The target is a UPF0033 domain-containing protein from Alphaproteobacteria.

Target sequence: MDDQGDMILDLRGVRCPQPVLRAKKALRNVPVGGALVLECTDPLTVIDIPHFVNQTGHHLSDQSQREQLYIFRIVKQR

Starting minibinder sequence: GLSDEELDAFARVVAELVRPYMSLTMAAVVGILSDGAAEMLRAGASRREISSEKYFDSAVLMAFGAERDNARESLDDIFDLALAEVEDER

Computed backbone of the complex, before any changes:
């Protein structure tokens, strides 16, 4: 849990398409308006996660990268 | 549920839908497969009838390429999540 009470999902070492699937599963447990943070190392997540968020109608409120760590913050819309 | 012929037809339709879109992201492929699986489940297929074993060679290979171990796990997850979504609708 980070400073904002976001759910954090550790996806380091997890290869696509599994990050999308695990995010989809975790979002079932996130309340509307809540956020899910993904910590990924597969560079394909830079393409896959934004696409998934756009296709599902959720909101990608933050996307950052530190070395080989790609971090995405998804806000559940419905 | 659905007959073996109907289940085979589903796998062929999914494979044909993804084949011309080889530039699709894996997220897009996940969405197409999820929607199809949910439709089959709503039509009366059981989770067992749409098992990854029956659809693996066609749809999974076309959708996820050469990584079969990840592909089988991913297809199973897609179907499990589709079932959960359909059950939530009841």
């Amino acid at each position: 849990m980070d400073d904002q009470g976001d759910m954090i999902l550790d996806l380091r070492g997890v290869r696509c398409p599994q990050p999308v699937l695990r995010a989809k599963k975790a979002l079932r447990n996130v309340p509307v308006g809540g956020a899910l943070v993904l910590e990924c190392t597969d560079p394909l997540t830079v393409i896959d996660i934004p696409h998934f968020v756009n296709q599902t109608g959720h909101h990608l409120s933050d996307q950052s990268q530190r070395e080989q760590l790609y971090i995405f913050r998804i806000v559940k819309q419905r | 549920g659905l007959s073996d012929e109907e289940l085979d037809a589903f796998a062929r339709v999914v494979a044909e839908l993804v084949r011309p879109y080889m530039s699709l992201t894996m997220a897009a492929v996940v969405g197409i497969l999820s929607d199809g699986a949910a439709e089959m489940l709503r039509a009366g297929a059981s989770r067992r009838e749409i098992s990854s074993e029956k659809y693996f060679d066609s749809a999974v290979l076309m959708a996820f390429g050469a990584e079969r171990d990840n592909a089988r796990e991913s297809l199973d997850d897609i179907f499990d999540l589709a079932l959960a979504e359909v059950e939530d609708e009841r």

Nothing here was measured; every structure and outcome is a computed prediction.

## Trial 1: M26Y+A27L

M26Y+A27L enlarged two neighbors in the binder's second helix. Met26 lay against the target's Cys16 and Pro17 and made a backbone hydrogen bond to its Asp48, while Ala27 nestled against target Asp48, His51 and Phe52.

Predicted binding decreased relative to the template, meaning the best design so far, here the starting sequence. The variant had no reliable placement on the target. Crowding is plausible, but neither swap can be blamed alone.

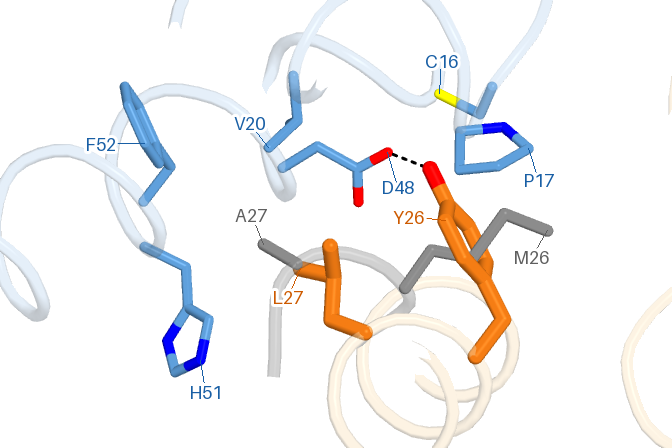
M26Y+A27L near target Cys16, Pro17, Asp48, His51 and Phe52, with old side chains gray, new ones orange and target residues blue. These views use one predicted model apiece and draw its polar contacts as dashes; the text goes by what most predictions agree on, which may be fewer bonds.

## Trial 2: A28I+I78E

A28I+I78E changed binder Ala28, which grazed target His51 from the second helix, and Ile78, which rested on target Leu21 from the fourth.

Modelled engagement fell below the template's, and the binding position became uncertain. A charged glutamate would probably suit the oily Leu21 poorly, though added bulk at position 28 could also have mattered.

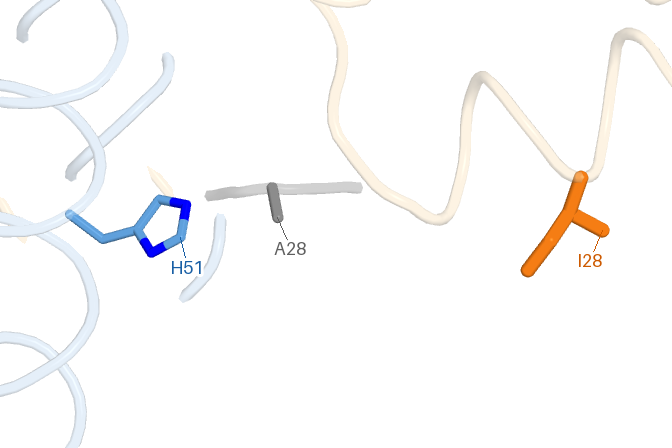
A28I beside target His51, with the variant laid onto the template's pose.

## Trial 3: L81F

L81F put an aromatic ring in the fourth helix, where Leu81 lay along the target's Lys24 and Lys25.

The variant's predicted grip was looser than before, with no dependable pose. The hydrocarbon stems of those lysines may accommodate leucine more easily than a broad, rigid ring.

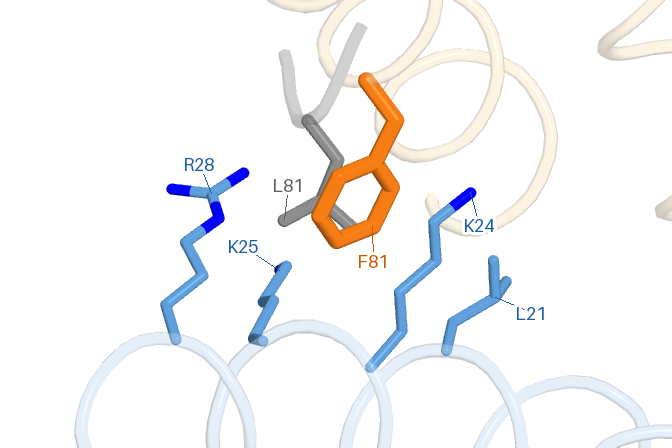
L81F among target Leu21, Lys24, Lys25 and Arg28.

## Trial 4: A27S+L75T

A27S+L75T introduced two hydroxyl groups. Binder Ala27 sat against target Asp48, His51 and Phe52, whereas Leu75, in the fourth helix, had no consistent target contact.

The computed change in binding was a decrease, and the new contacts could not be established. Serine may have been costly to bury, or threonine may have unsettled the binder's own helix.

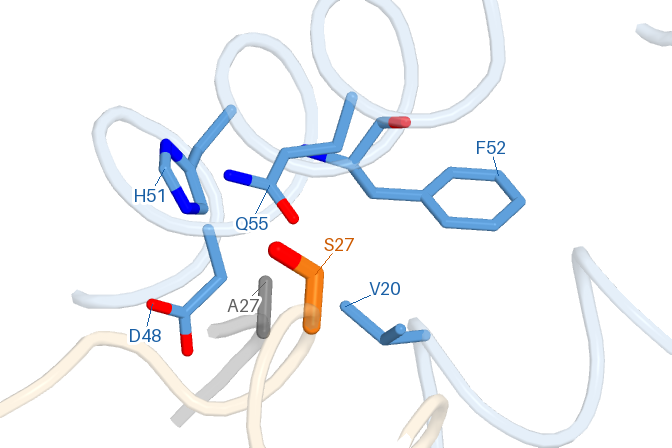
A27S near target Asp48, His51 and Phe52.

## Trial 5: T25P

T25P altered the loop just before the second helix, where Thr25 touched target Ile47 and hydrogen-bonded to target His51.

Predicted engagement improved, and this variant became the template. Pro25 kept the Ile47 contact without the hydrogen bond, and binder Asp69 gained a salt bridge to target Arg15. Proline restricts the backbone, so it may have steadied the entrance to the helix.

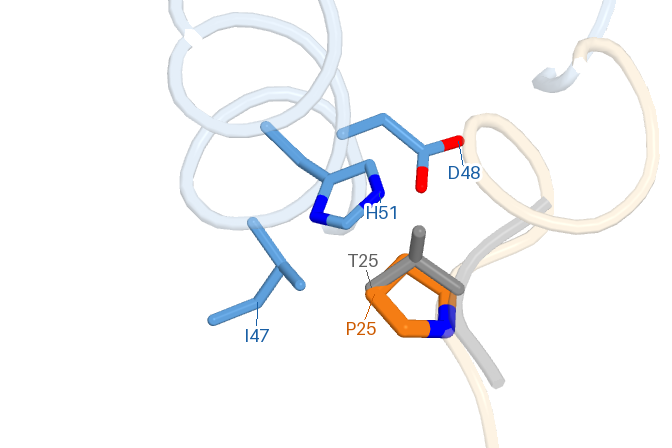
T25P beside target Ile47, Asp48 and His51.

## Trial 6: Y55D+A84L

Y55D+A84L replaced Tyr55, a third-helix residue without a regular target partner, and Ala84, which brushed target Arg28 from the fourth helix.

The modelled grip was far looser than before, and no trustworthy pose emerged. Trading a large aromatic residue for a small charged one may have disturbed the binder's fold, although this trial did not separate the swaps.

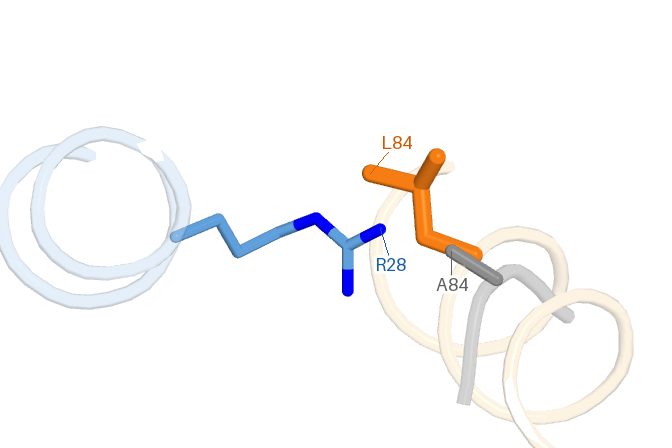
A84L beside target Arg28.

## Trial 7: G31A

G31A added a methyl group in the second helix, where Gly31 only just reached target Gln55.

Predicted binding showed a large decrease. The complex was too uncertain for contacts to explain why, though the helix may pass too close to the target here to welcome a side chain.

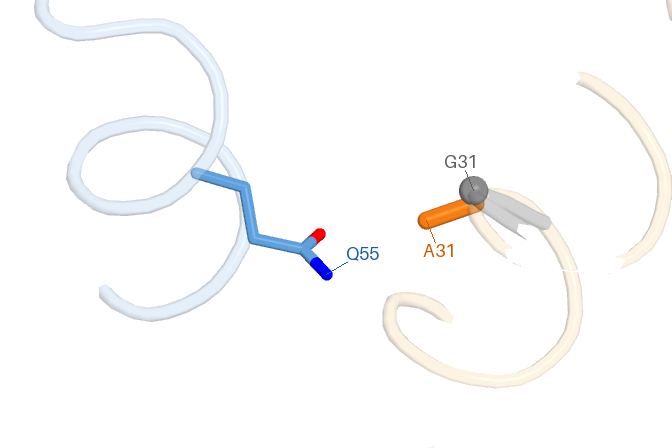
G31A beside target Gln55.

## Trial 8: A27S+A84L

A27S+A84L recombined two earlier swaps. In this template, binder Ala27 touched target Val20, Asp48 and His51 and bonded to Asp48 through its backbone, while Ala84 skimmed target Arg28.

Computed engagement was reduced. Ser27 added hydrogen bonds to His51 and the Asp48 backbone, and Leu84 settled against Arg28. However, binder Met26, Ala28 and Ile78 lost their packing against target Cys16, His51 and Leu21, respectively. The new bonds may have come at the expense of the wider fit.

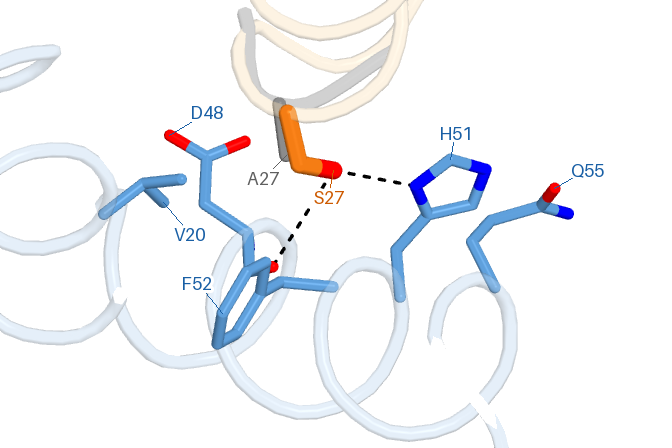
A27S among target Val20, Asp48, His51 and Phe52.

## Trial 9: G31A+A84L

G31A+A84L enlarged binder Gly31 and Ala84, which made glancing contact with target Gln55 and Arg28, respectively.

The expected grip was looser than the template's. Ala31 still hardly reached Gln55, while Leu84 leaned on Arg28. The setback was smaller than with G31A alone, suggesting that leucine offset some of the cost.

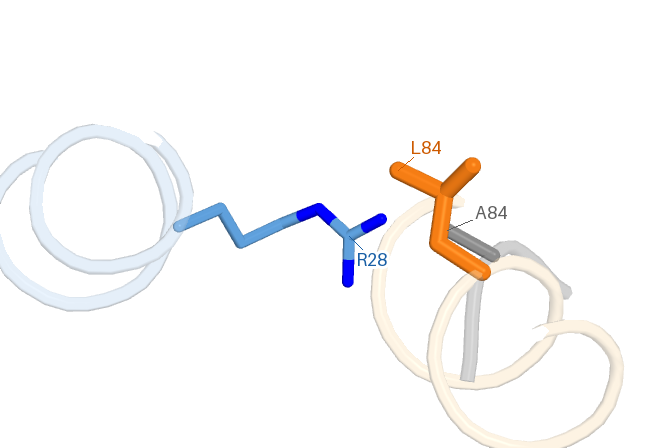
A84L next to target Arg28.

## Trial 10: L7M+A84L

L7M+A84L changed first-helix Leu7, which had no lasting target contact, along with Ala84 at the edge of target Arg28.

Predicted binding increased, and both swaps joined T25P in the template. Met7 likewise found no steady partner, while Leu84 packed against Arg28. Binder Pro25, Phe64 and Asp69 lost contacts with target Ile47, Pro17 and Arg15, respectively. Leucine covering the arginine's hydrocarbon stem is the likeliest benefit, though Met7 may have helped within the fold.

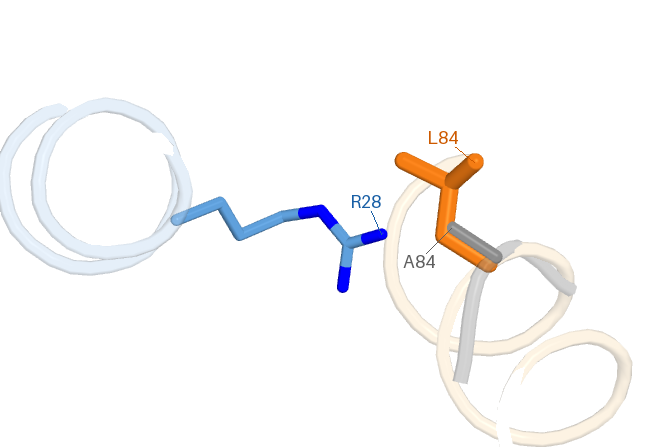
A84L with target Arg28.

## Trial 11: A66V+D77S

A66V+D77S changed a loop residue and a fourth-helix residue. Binder Ala66 lightly touched target Cys16 and Pro17, and Asp77 hydrogen-bonded to target Gln18.

Modelled engagement improved greatly, and both swaps were carried forward. Val66 rested on Pro17, and Ser77 kept the Gln18 bond while touching target Leu21. Binder Leu81 also reached Leu21, although Asn70 lost a hydrogen bond to the backbone of target Arg15. Valine may have filled a gap while serine removed a charge beside a hydrophobic patch, but their separate contributions are unknown.

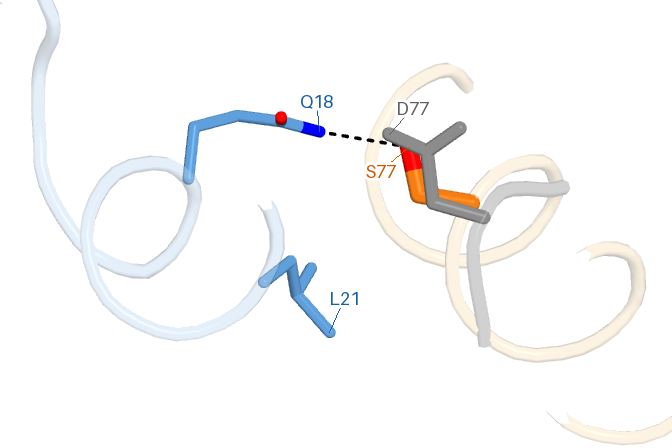
D77S beside target Gln18 and Leu21.

## Trial 12: S74T

S74T added a methyl group to fourth-helix Ser74, which touched target Pro17 and hydrogen-bonded to target Gln18.

The predicted grip loosened. Thr74 stayed against Pro17 but lost the Gln18 bond, and binder Leu81 slipped off target Leu21. Binder Met26 gained contacts with target Cys16 and Leu44, as did Asn70 with target Arg15. Threonine's branch may have kept its hydroxyl from lining up with Gln18.

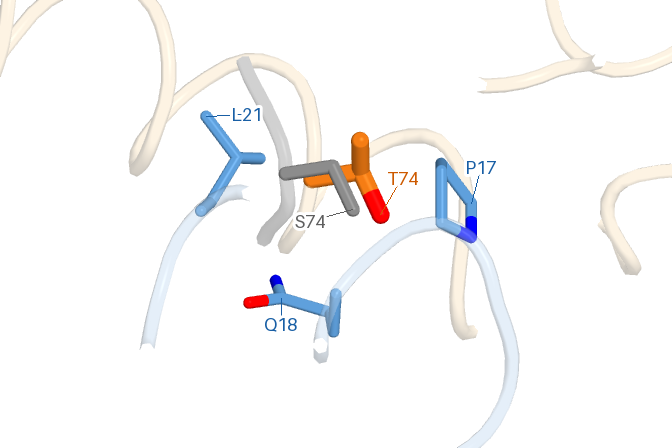
S74T near target Pro17, Gln18 and Leu21.

## Trial 13: M26N+V30L

M26N+V30L changed two second-helix residues that both lay against target Pro17, with Val30 also touching target Leu21.

Computed binding decreased sharply. Asn26 made a backbone hydrogen bond to target Asp48 but left Pro17, while Leu30 kept valine's contacts and added target Val20. Losing methionine's nonpolar cover, crowding at position 30, or both could have been responsible.

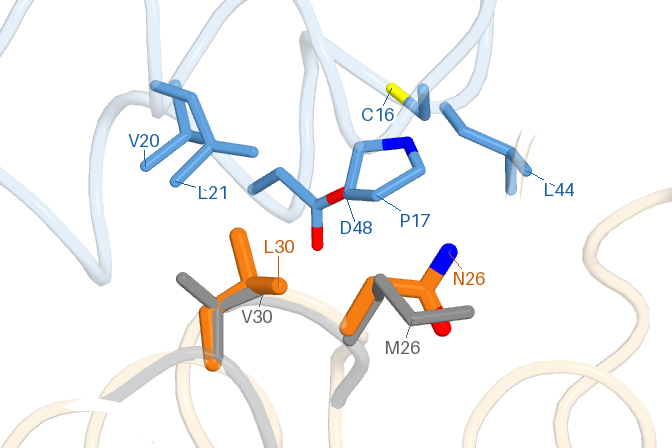
M26N+V30L among target Pro17, Val20, Leu21 and Asp48.

## Trial 14: N70T

N70T replaced fourth-helix Asn70, which hydrogen-bonded to the backbone of target Cys16.

Predicted engagement was greatly reduced. Thr70 lost that bond and only grazed target Cys16, Pro17 and Gln18, although binder Met26 gained contact with Cys16. Threonine probably lacked the reach and geometry of asparagine's amide.

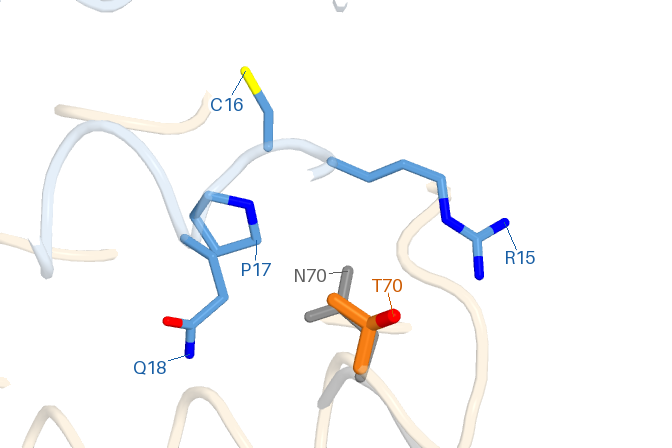
N70T beside target Arg15, Cys16, Pro17 and Gln18.

## Trial 15: M26Q+V30I

M26Q+V30I again changed binder Met26, on target Pro17, and Val30, on target Pro17 and Leu21.

The modelled grip was much looser. Gln26 retained Pro17 and made a backbone hydrogen bond to target Asp48, and Ile30 added target Val20, so the contacts offer no clear explanation. As in trial 13, the pair made position 26 more polar and position 30 larger, and either could have been costly.

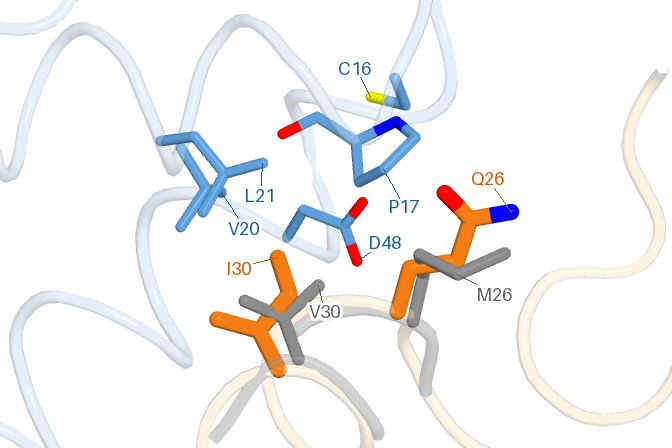
M26Q+V30I among target Pro17, Val20, Leu21 and Asp48.

## Trial 16: L84E

L84E placed a negative charge where binder Leu84 rested against target Arg28.

The predicted change in binding was a large decrease, leaving no reliable pose. Although glutamate can pair with arginine, binder Asp88 already did so in the template. Position 84 seems better suited to nonpolar packing, and another acid may have repelled the binder's Glu85 and Asp88.

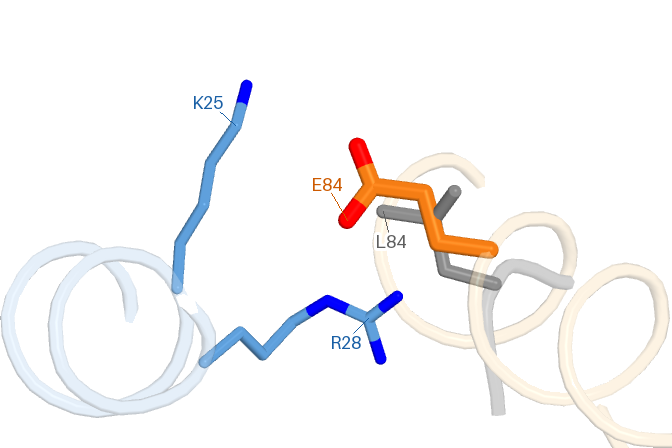
L84E near target Lys25 and Arg28.

## Trial 17: P25K+D88P

P25K+D88P replaced the loop's Pro25, which by now lay against target His51, and the fourth helix's Asp88, which formed a salt bridge with target Arg28.

Computed engagement fell far below the template's. Lys25 merely brushed target Ile47, and Pro88 had no stable target contact. A floppier loop, the missing salt bridge and a helix end disrupted by proline could each have contributed.

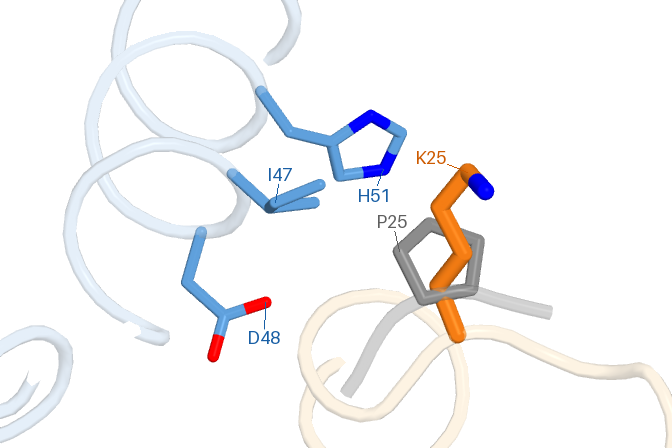
P25K near target Ile47, Asp48 and His51.

## What the predictions favor

The best design came from trial 11 and carried L7M+T25P+A66V+D77S+A84L. It was predicted to bind far better than the starting design, with a confidently modelled interface.

Final sequence: GLSDEEMDAFARVVAELVRPYMSLPMAAVVGILSDGAAEMLRAGASRREISSEKYFDSAVLMAFGVERDNARESLDSIFDLALLEVEDER

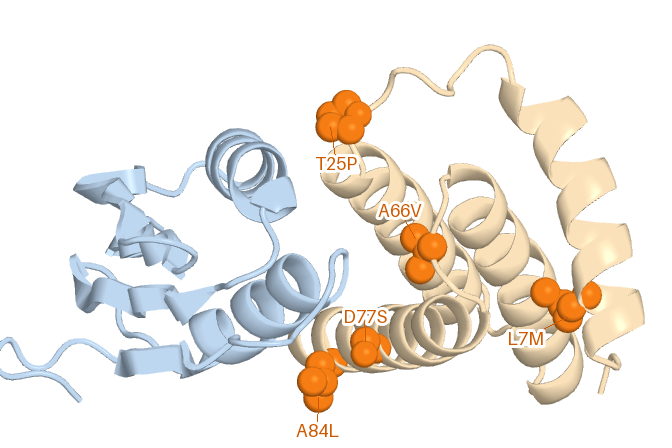
The whole final complex, with the target pale blue, the binder pale orange and side chains that differ from the start as orange spheres.

The predictions favor nonpolar cover for the target's Pro17 and Leu21, supplied by binder Met26, Val30, Val66, Ile78 and Leu81. Near target Asp48, His51 and Gln55, they favor compact binder residues: Pro25, Ala27, Ala28 and Gly31.

Along the binder's fourth helix, they favor precisely placed polar groups, with Asn70 bonding to the backbone of target Cys16, and Ser74 and Ser77 to target Gln18. Binder Leu84 gives target Arg28 a nonpolar partner. Binder Glu73, Glu85 and Asp88 form salt bridges with target Arg22, Lys24 and Arg28, respectively, though none of these acids was tested alone.

The single swaps argue against an aromatic ring at binder position 81, alanine at 31, threonine at 70 or 74, and an acid at 84. Less directly, the paired swaps discourage polar residues at 26, extra bulk at 27, 28 or 30, acids at 55 or 78, and lysine at 25 with proline at 88. Extra contacts alone did not ensure better predicted binding, so side-chain size and chemistry appear to matter as much as reach.